Engineer: The target is a CdiI immunity protein domain-containing protein from Pseudomonadota.

Target sequence: MMIDSDELTDVAKTLAWYKSNFFEGCEESFVADFMVFCWQAVDPGRVASLDLDDETVDACADMLSELKLFVDERCGEWGAPAFWRRYIDWADYAADFPLDECKLFMRETVGYLEPSFFVFTTTGGTEMRSEAMTIFAEYSQSRKARAAYVRSVIESRLTTDSFYQRSR

Starting minibinder: MSEIEKIFKKMIKAAEEIINEGKEENIRDALYEFSEHIRNIEGKLSPEEKYKLVKELAEKYSKDNEELKEILEKALKRYEKIIEKA

Modelled complex:
């Protein structure tokens, strides 16, 4: 089950806002928010279901490519941008992202619990449930595409496999 | 790869049942649910495998529904772009 974010309601306007507020010294949280927004705006299912226009989607795709390079060259090794950079390659291209390496983000960055959603969901709900629930609650009111994505993945794991059972 | 094939078949069957029950308002909901389930197996399929899945669905279900055809072709175009950047 996926919770829509307010950022995906008007993608062109949101992209313009992120671009106008983006600069090399941006906080890493902003960079992660921007990169995940672009990534979600170009997701094939989202593009198709929201009927997003090609120019807007292409602009988000171009920006995503620029943000990946920016993260690789300008961002810290263990912060949110770096985590999402690895996650997106795993998600889109099946690039390797072992759980041991995911956990290092939380060990190396004090107070950064967001990657627990990946550990929780990938282990079938058996690891880091308490941490994932903390992130779910923390993100509950956020309108960011990043927060909506994380909530959706956690929520999908928490519910029984109702989608797969609904259409048997 | 046998486990991924099982997941793929379940996803196709679920999409079929939603579409076959479907009133017109259900088509976008069904595609949204289908895309969410592809996302739930992220990290397990290459973009080429995802493209193949969506293409098979498009070929099966778009013959008499131009709106569905356009929607699925839009998704296929995005998978092609992802493959090109790999």
């Amino acid at each position: 089950m996926m919770i829509d974010s307010d950022e995906l309601t008007d993608v062109a306007k949101t992209l313009a806002w992120y671009k106008s507020n983006f600069f090399e010294g941006c906080e890493e949280s902003f960079v992660a928010d921007f990169m995940v927004f672009c990534w979600q705006a170009v997701d094939p299912g989202r593009v198709a279901s929201l009927d997003l226009d090609d120019e807007t989607v292409d602009a988000c795709a171009d920006m995503l490519s620029e943000l990946k390079l920016f993260v690789d060259e300008r961002c810290g090794e263990w912060g949110a941008p770096a985590f999402w950079r690895r996650y997106i390659d795993w998600a889109d291209y099946a690039a390797d992202f072992p759980l041991d390496e995911c956990k290092l983000f939380m060990r190396e960055t004090v107070g950064y619990l967001e990657p627990s959603f990946f550990v929780f969901t990938t282990t079938g709900g058996t690891e880091m449930r308490s941490e994932a629930m903390t992130i779910f609650a923390e993100y509950s009111q956020s309108r960011k595409a990043r927060a909506a994505y994380v909530r959706s993945v956690i929520e999908s794991r928490l519910t029984t496999d109702s989608f797969y059972q609904r259409s048997r | 790869m046998s486990e991924i094939e099982k997941i793929f078949k379940k996803m196709i069957k679920a999409a079929e049942e939603i579409i076959n029950e479907g009133k017109e308002e259900n088509i976008r909901d069904a595609l949204y649910e289908f895309s969410e389930h592809i996302r739930n197996i992220e990290g397990k399929l290459s973009p080429e495998e995802k493209y193949k899945l969506v293409k098979e669905l498009a070929e099966k279900y778009s013959k008499d529904n131009e709106e569905l055809k356009e929607i699925l072709e839009k998704a296929l175009k995005r998978y092609e772009k992802i493959i090109e950047k790999a």

Analyst: Every structure and binding outcome here comes from computed models of the complex, with nothing measured.

Engineer: The first trial is E17N/H37L/E42L. Binder Glu17 rests on target Ser167, and His37 on target Phe163 and Tyr164, hydrogen-bonding to the latter. Glu42 lies against target Trp90 and Ala91, near Asp43, and hydrogen-bonds to Tyr149. What happens?

Analyst: Predicted binding is far weaker, so the starting design stays. The variant has no reliable placement on the target. Leucine cannot make the hydrogen bonds of either histidine or glutamate, which may matter, but no single mutation can be blamed.

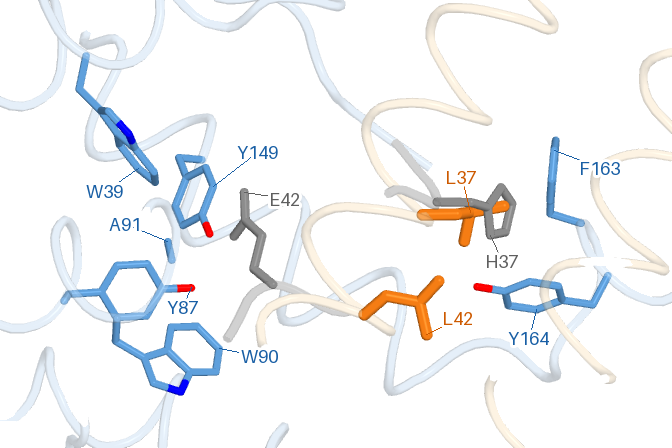
E42L and H37L, laid onto the earlier pose, near target Trp90, Tyr149, Phe163 and Tyr164, with old side chains gray, new ones orange and target residues blue. Throughout, dashed lines are the polar contacts of just the one model drawn; a bond that most other predictions lack is treated as absent in the text.

Engineer: What about G43F? Binder Gly43, in a loop, makes a backbone-to-backbone hydrogen bond with target Trp90.

Analyst: It ranks lower and is dropped. Phe43 finds no lasting contact, and binder Arg39 loses its hydrogen bond to target Ser152. Glycine may allow a loop shape that a bulky residue disfavors.

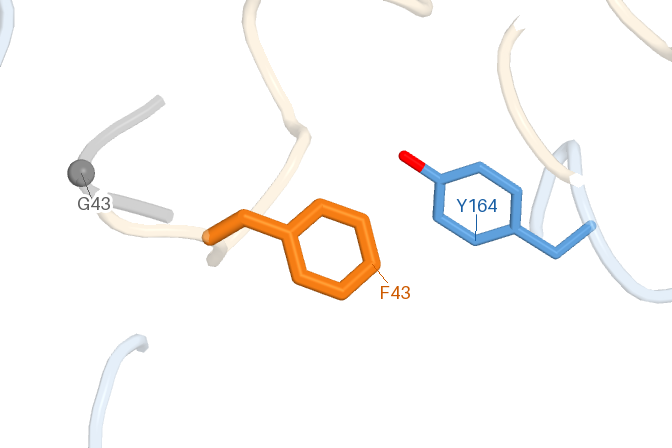
G43F with target Tyr164, the old binder laid onto the new pose.

Engineer: Next is Y32W, in the binder's second helix, where Tyr32 leans on target Arg46 and Ser49.

Analyst: Predicted binding is about the same, so tyrosine stays. Trp32 keeps those neighbors, adds target Met2, Ile3, Asp4 and Leu50, and hydrogen-bonds to the Met2 backbone. The chain's end may be too mobile for that extra contact to help.

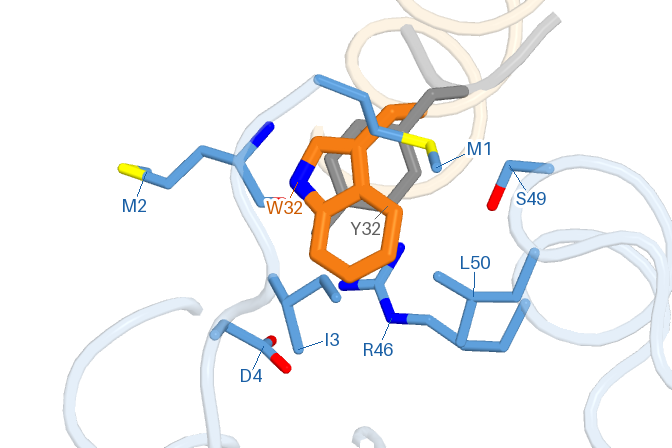
Y32W with target Met2, Ile3, Asp4, Arg46, Ser49 and Leu50.

Engineer: And L45N/K77R/Y79W? Binder Leu45 grazes target Ala94. In the fourth helix, Lys77 forms a salt bridge with target Asp54, and Tyr79 sits against target Pro44.

Analyst: This comes out far behind in the prediction and is discarded. No dependable pose emerges, so contacts cannot explain it. Tryptophan might crowd the site, or losing leucine might loosen the binder's fold.

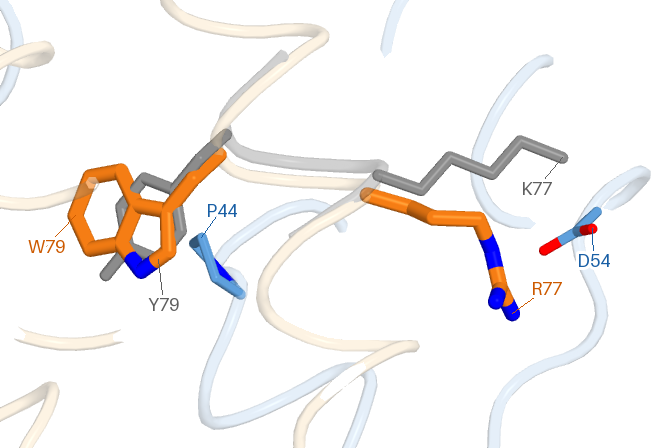
Y79W and K77R with target Pro44 and Asp54.

Engineer: How does Y32R do, replacing the ring beside target Arg46 and Ser49 with a positive charge?

Analyst: The ranking hardly moves, and the starting design remains. Arg32 only brushes target Ser49, which suggests the ring's packing contributes little here.

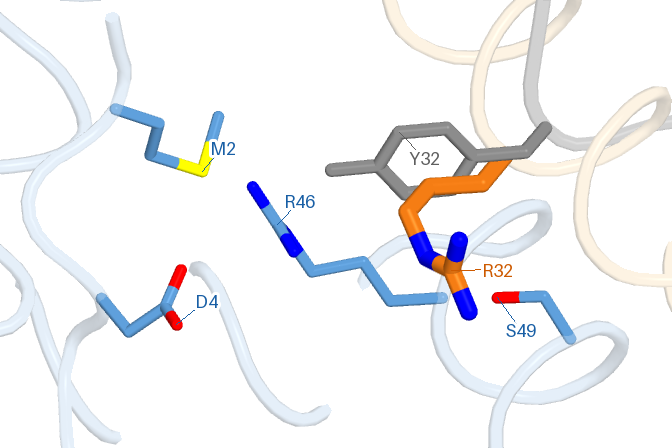
Y32R with target Met2, Asp4, Arg46 and Ser49.

Engineer: Now K74R/A75M/A86Q. Binder Lys74 touches target Val47, pairs with Asp51 and hydrogen-bonds to the Leu52 backbone. Binder Ala75 rests on target Pro44, and Ala86 on target Tyr93.

Analyst: Predicted binding is stronger, and this becomes the best design so far. Arg74 keeps the backbone bond and bridges to target Asp54 as well as Asp51. Met75 spreads over target Pro44, Gly45 and Ala48, while Gln86 stays on Tyr93. Arginine's broad charged tip plausibly suits the neighboring carboxylates, and methionine can cover a surface of small residues, but their shares cannot be separated.

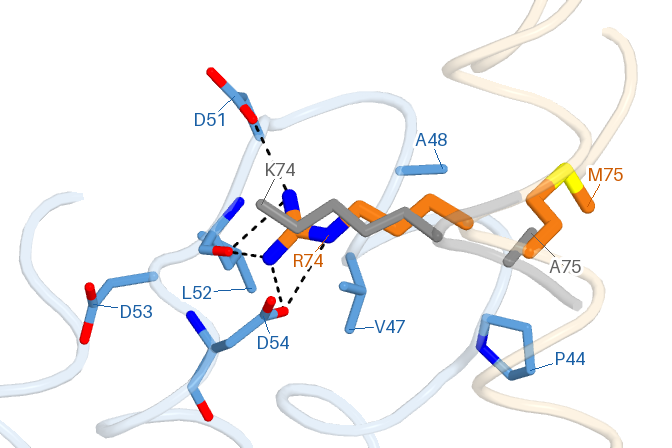
K74R and A75M with target Pro44, Val47, Ala48, Asp51, Leu52 and Asp54.

Engineer: On that design, what does S35D do? Binder Ser35 lies against target Gly45.

Analyst: Expected affinity is essentially unchanged, so serine stays. Asp35 gains a salt bridge to target Arg46 but sits near the like-charged Asp43. Binder Tyr32 and Glu36 also lose their polar links to Arg46, so the gains and losses may cancel.

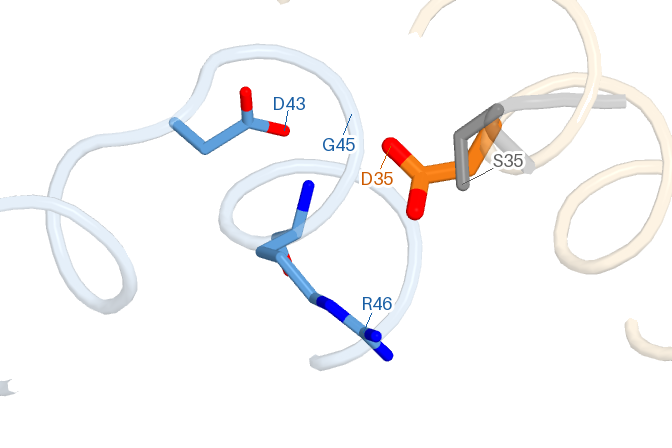
S35D with target Asp43, Gly45 and Arg46.

Engineer: Then E36T? Binder Glu36 has a salt bridge to target Arg46 and a hydrogen bond to Ser152.

Analyst: It ranks about level and is not kept. Thr36 loses those links and just skims target Ser156. The glutamate's bonds may be worth little once the cost of immobilizing a long side chain is paid.

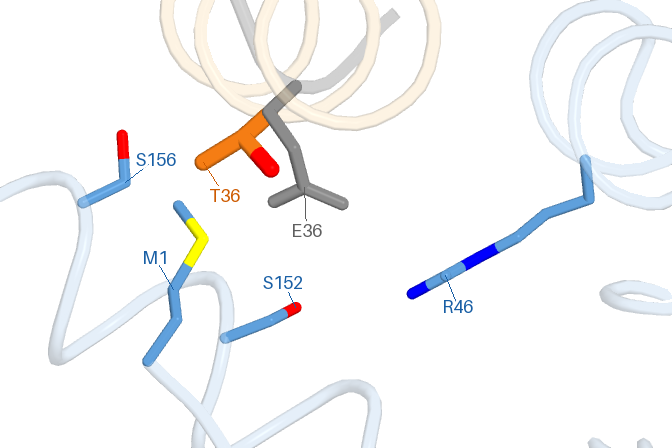
E36T with target Arg46, Ser152 and Ser156.

Engineer: What of Y32D? In the best design so far, binder Tyr32 hydrogen-bonds to target Arg46 and packs against it and Ser49.

Analyst: The prediction shows no real difference, and tyrosine remains. Asp32 has only glancing contact with target Ser49 and forms no bridge to Arg46, while binder Glu36 loses its own. A nearby opposite charge does not guarantee a pairing.

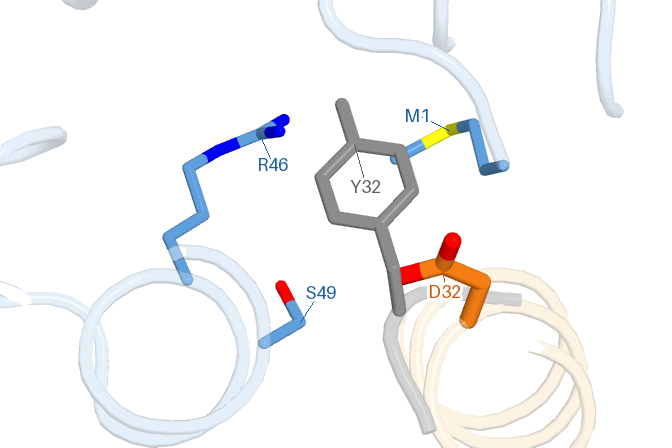
Y32D with target Met1, Arg46 and Ser49.

Engineer: Consider R39F/E42L/G43N. Binder Arg39 hydrogen-bonds to target Gln40 and Ser152 and rests on Tyr149, near the like-charged Arg46. Glu42 still contacts target Trp90, Ala91 and Tyr149, while Gly43 grazes Trp90, Ala91 and Ala94.

Analyst: This is expected to reduce affinity sharply, and it is set aside. The binder shifts position. Asn43 settles against target Trp90 and Ala91, but neither Phe39 nor Leu42 holds a contact. Removing like-charge pairs apparently cannot offset the lost hydrogen bonds or altered loop, though the cause is not isolated.

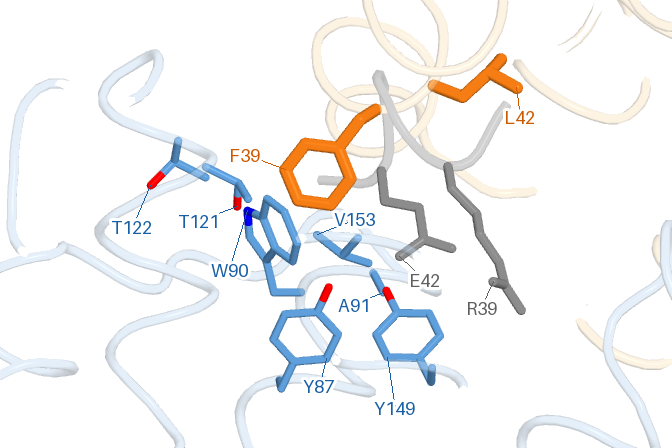
R39F and E42L with target Tyr87, Trp90, Ala91, Tyr149 and Val153.

Engineer: What if E42S alone replaces that glutamate, with its packing on target Trp90 and Ala91 and its bond to Tyr149?

Analyst: Predicted binding holds steady, and Glu42 stays. Ser42 touches only target Ala91. Relief from repulsion by target Asp43 may balance the losses. The Tyr149 bond therefore looks dispensable, and its loss alone is unlikely to explain the E42L variants.

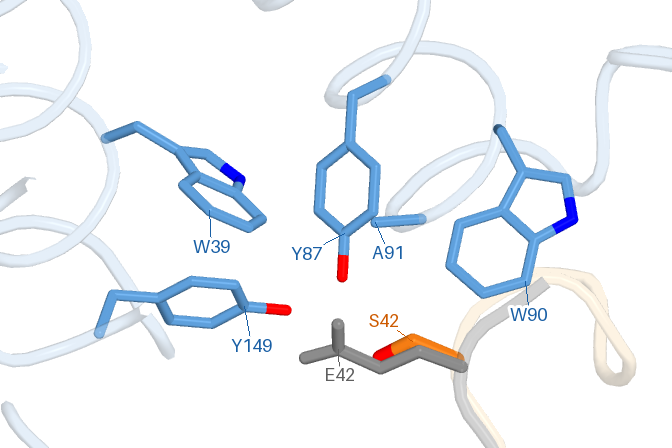
E42S with target Trp39, Tyr87, Trp90, Ala91 and Tyr149.

Engineer: How about Y32F, removing the hydroxyl from the binder residue that contacts target Arg46 and Ser49?

Analyst: It comes out even in the prediction and is not adopted. Phe32 retains only the packing on target Ser49. So far this position tolerates aromatic, positive and negative side chains.

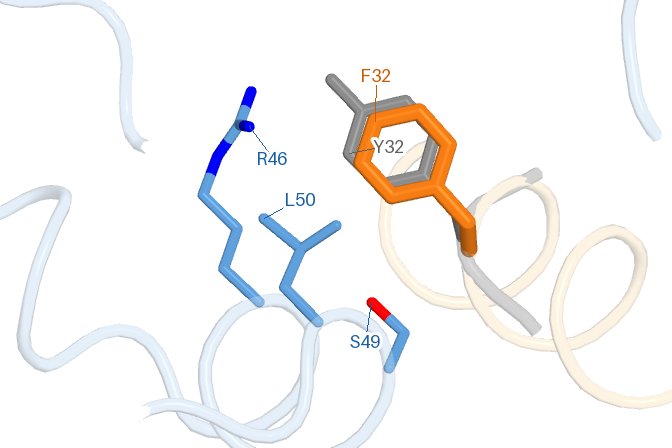
Y32F with target Arg46, Ser49 and Leu50.

Engineer: Now Y32F/R74K/R78K. Besides Tyr32's contacts, this affects binder Arg74's links to target Asp51, Asp54 and the Leu52 backbone. Binder Arg78 lies across target Pro44 and Val47 and pairs with Asp58.

Analyst: The variant ranks far lower and is dropped. Phe32 rests on target Arg46, and Lys74 keeps only Asp51. Lys78 retains its packing but switches from Asp58 to Asp54. Since Y32F alone is neutral, the lysines are the likely cause: they preserve charge but offer fewer hydrogen-bond donors than arginine.

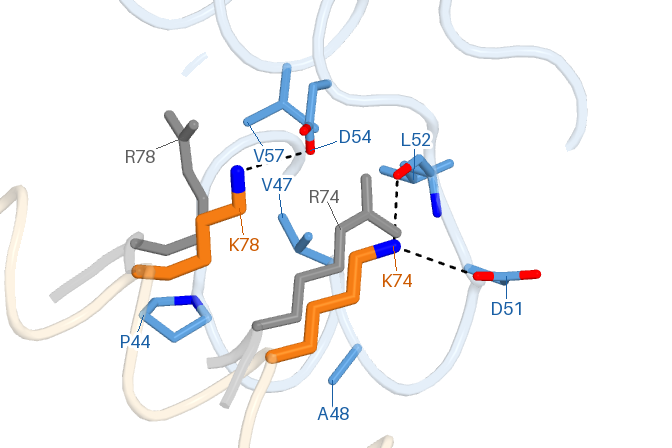
R78K and R74K with target Pro44, Val47, Asp51, Leu52 and Asp54.

Engineer: Next, E36D shortens the binder side chain that reaches target Arg46 and Ser152.

Analyst: It is expected to enhance affinity and becomes the best design so far. Asp36 gives up target Ser152 but keeps the Arg46 salt bridge. Binder Ser35 now also hydrogen-bonds to Arg46, and Tyr32 reaches target Leu50. Given that threonine here is neutral, the benefit probably comes from a shorter, less flexible acid helping its neighbors settle around Arg46.

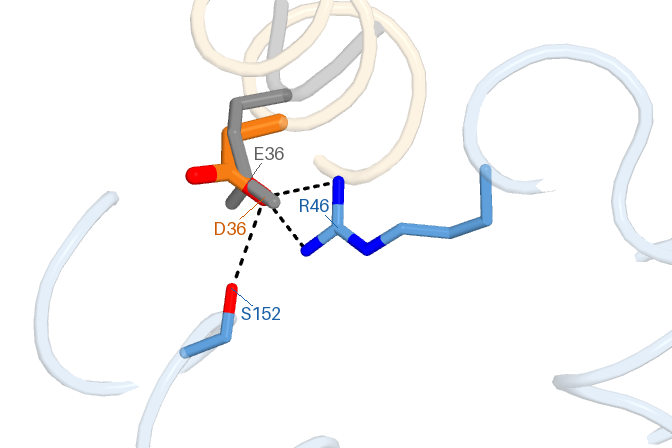
E36D with target Arg46 and Ser152.

Engineer: How does Y32F/R74K/R78K fare on this design? Binder Tyr32 now contacts target Arg46, Ser49 and Leu50. Arg74 adds target Ala48 to its earlier partners, and Arg78 covers Pro44, Val47 and Val57 while bridging Asp54 and Asp58.

Analyst: Predicted binding is again far weaker, so nothing carries forward. Phe32 touches only target Met2, Lys74 holds only Asp51, and Lys78 has no salt bridge. This supports a preference for arginine at the acidic patch, although Y32F is untested alone alongside Asp36.

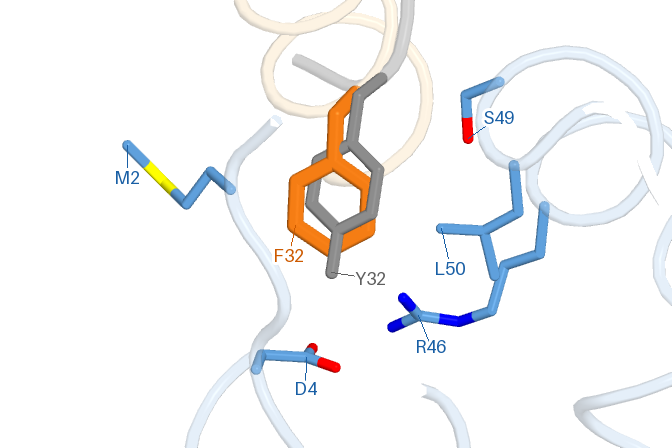
Y32F with target Met2, Asp4, Arg46, Ser49 and Leu50.

Engineer: And Y32F/S35T/I41S? Binder Tyr32 and Ser35 both hydrogen-bond to target Arg46, and Ser35 touches Gly45. Binder Ile41 has no consistent target contact.

Analyst: It is expected to be a much weaker binder and is not kept. Phe32 scarcely meets the target, Thr35 keeps only Gly45, and binder Asp36 loses its bridge to Arg46. Ser41 also makes no lasting contact. The polar network seems to unravel, though losing isoleucine could also disturb the binder's own packing.

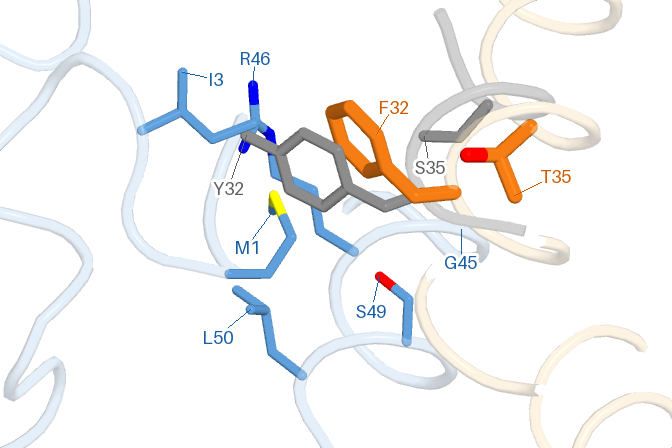
Y32F and S35T with target Gly45, Arg46, Ser49 and Leu50.

Engineer: What about Y32F/D36Q/N40S? Binder Tyr32 and Asp36 engage target Arg46, and Asn40 hydrogen-bonds to target Ser156.

Analyst: This falls far behind in the prediction and is dropped. Phe32 only grazes target Arg46, Gln36 only grazes Ser152, and Ser40 loses steady contact. Binder Ser35 lets go of Arg46 too. Earlier single mutations at 32 and 36 are tolerated, so the damage may come from combined losses or from N40S.

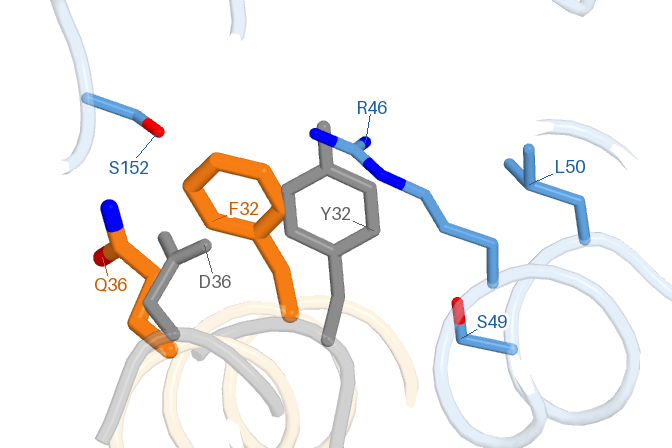
Y32F and D36Q with target Arg46, Ser49, Leu50 and Ser152.

Engineer: Which design is best overall?

Analyst: The one carrying E36D/K74R/A75M/A86Q. It ranks far higher than the start, with a confidently predicted interface.

Final sequence: MSEIEKIFKKMIKAAEEIINEGKEENIRDALYEFSDHIRNIEGKLSPEEKYKLVKELAEKYSKDNEELKEILERMLKRYEKIIEKQ

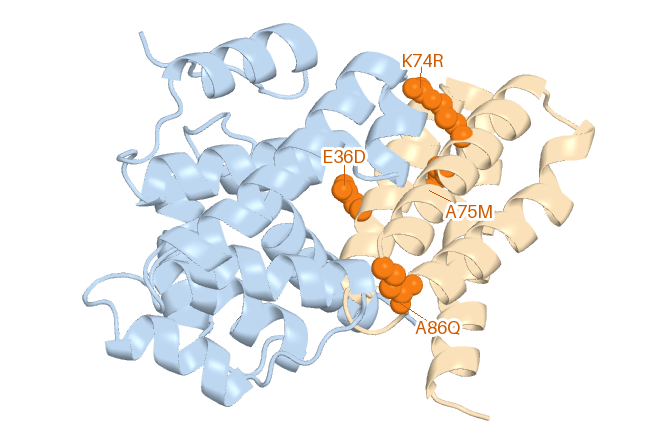
The whole final complex, with the target pale blue, the binder pale orange and side chains that differ from the start as orange spheres.

Engineer: So what does this target want from a binder?

Analyst: The predictions favor arginines at binder positions 74 and 78, facing target Asp51, Asp54 and Asp58. Beside them, nonpolar Ile71, Met75, Tyr79 and Ile82 cover the target's Pro44 to Ala48 stretch, while binder Pro47, Ile82 and Gln86 meet target Tyr93. Met75 and Gln86 arrive together with Arg74, so their individual value is uncertain.

On the binder's second helix, the predictions favor a short acid at 36, with Tyr32 and Ser35 joining it around target Arg46. Binder Arg39 and Asn40 add hydrogen bonds to target Gln40, Ser152 and Ser156. Position 32 is permissive before Asp36 arrives, and position 42 accepts serine.

The predictions argue against a bulky ring at binder position 43, swapping both arginines for lysine, and stripping several polar contacts from the second helix at once.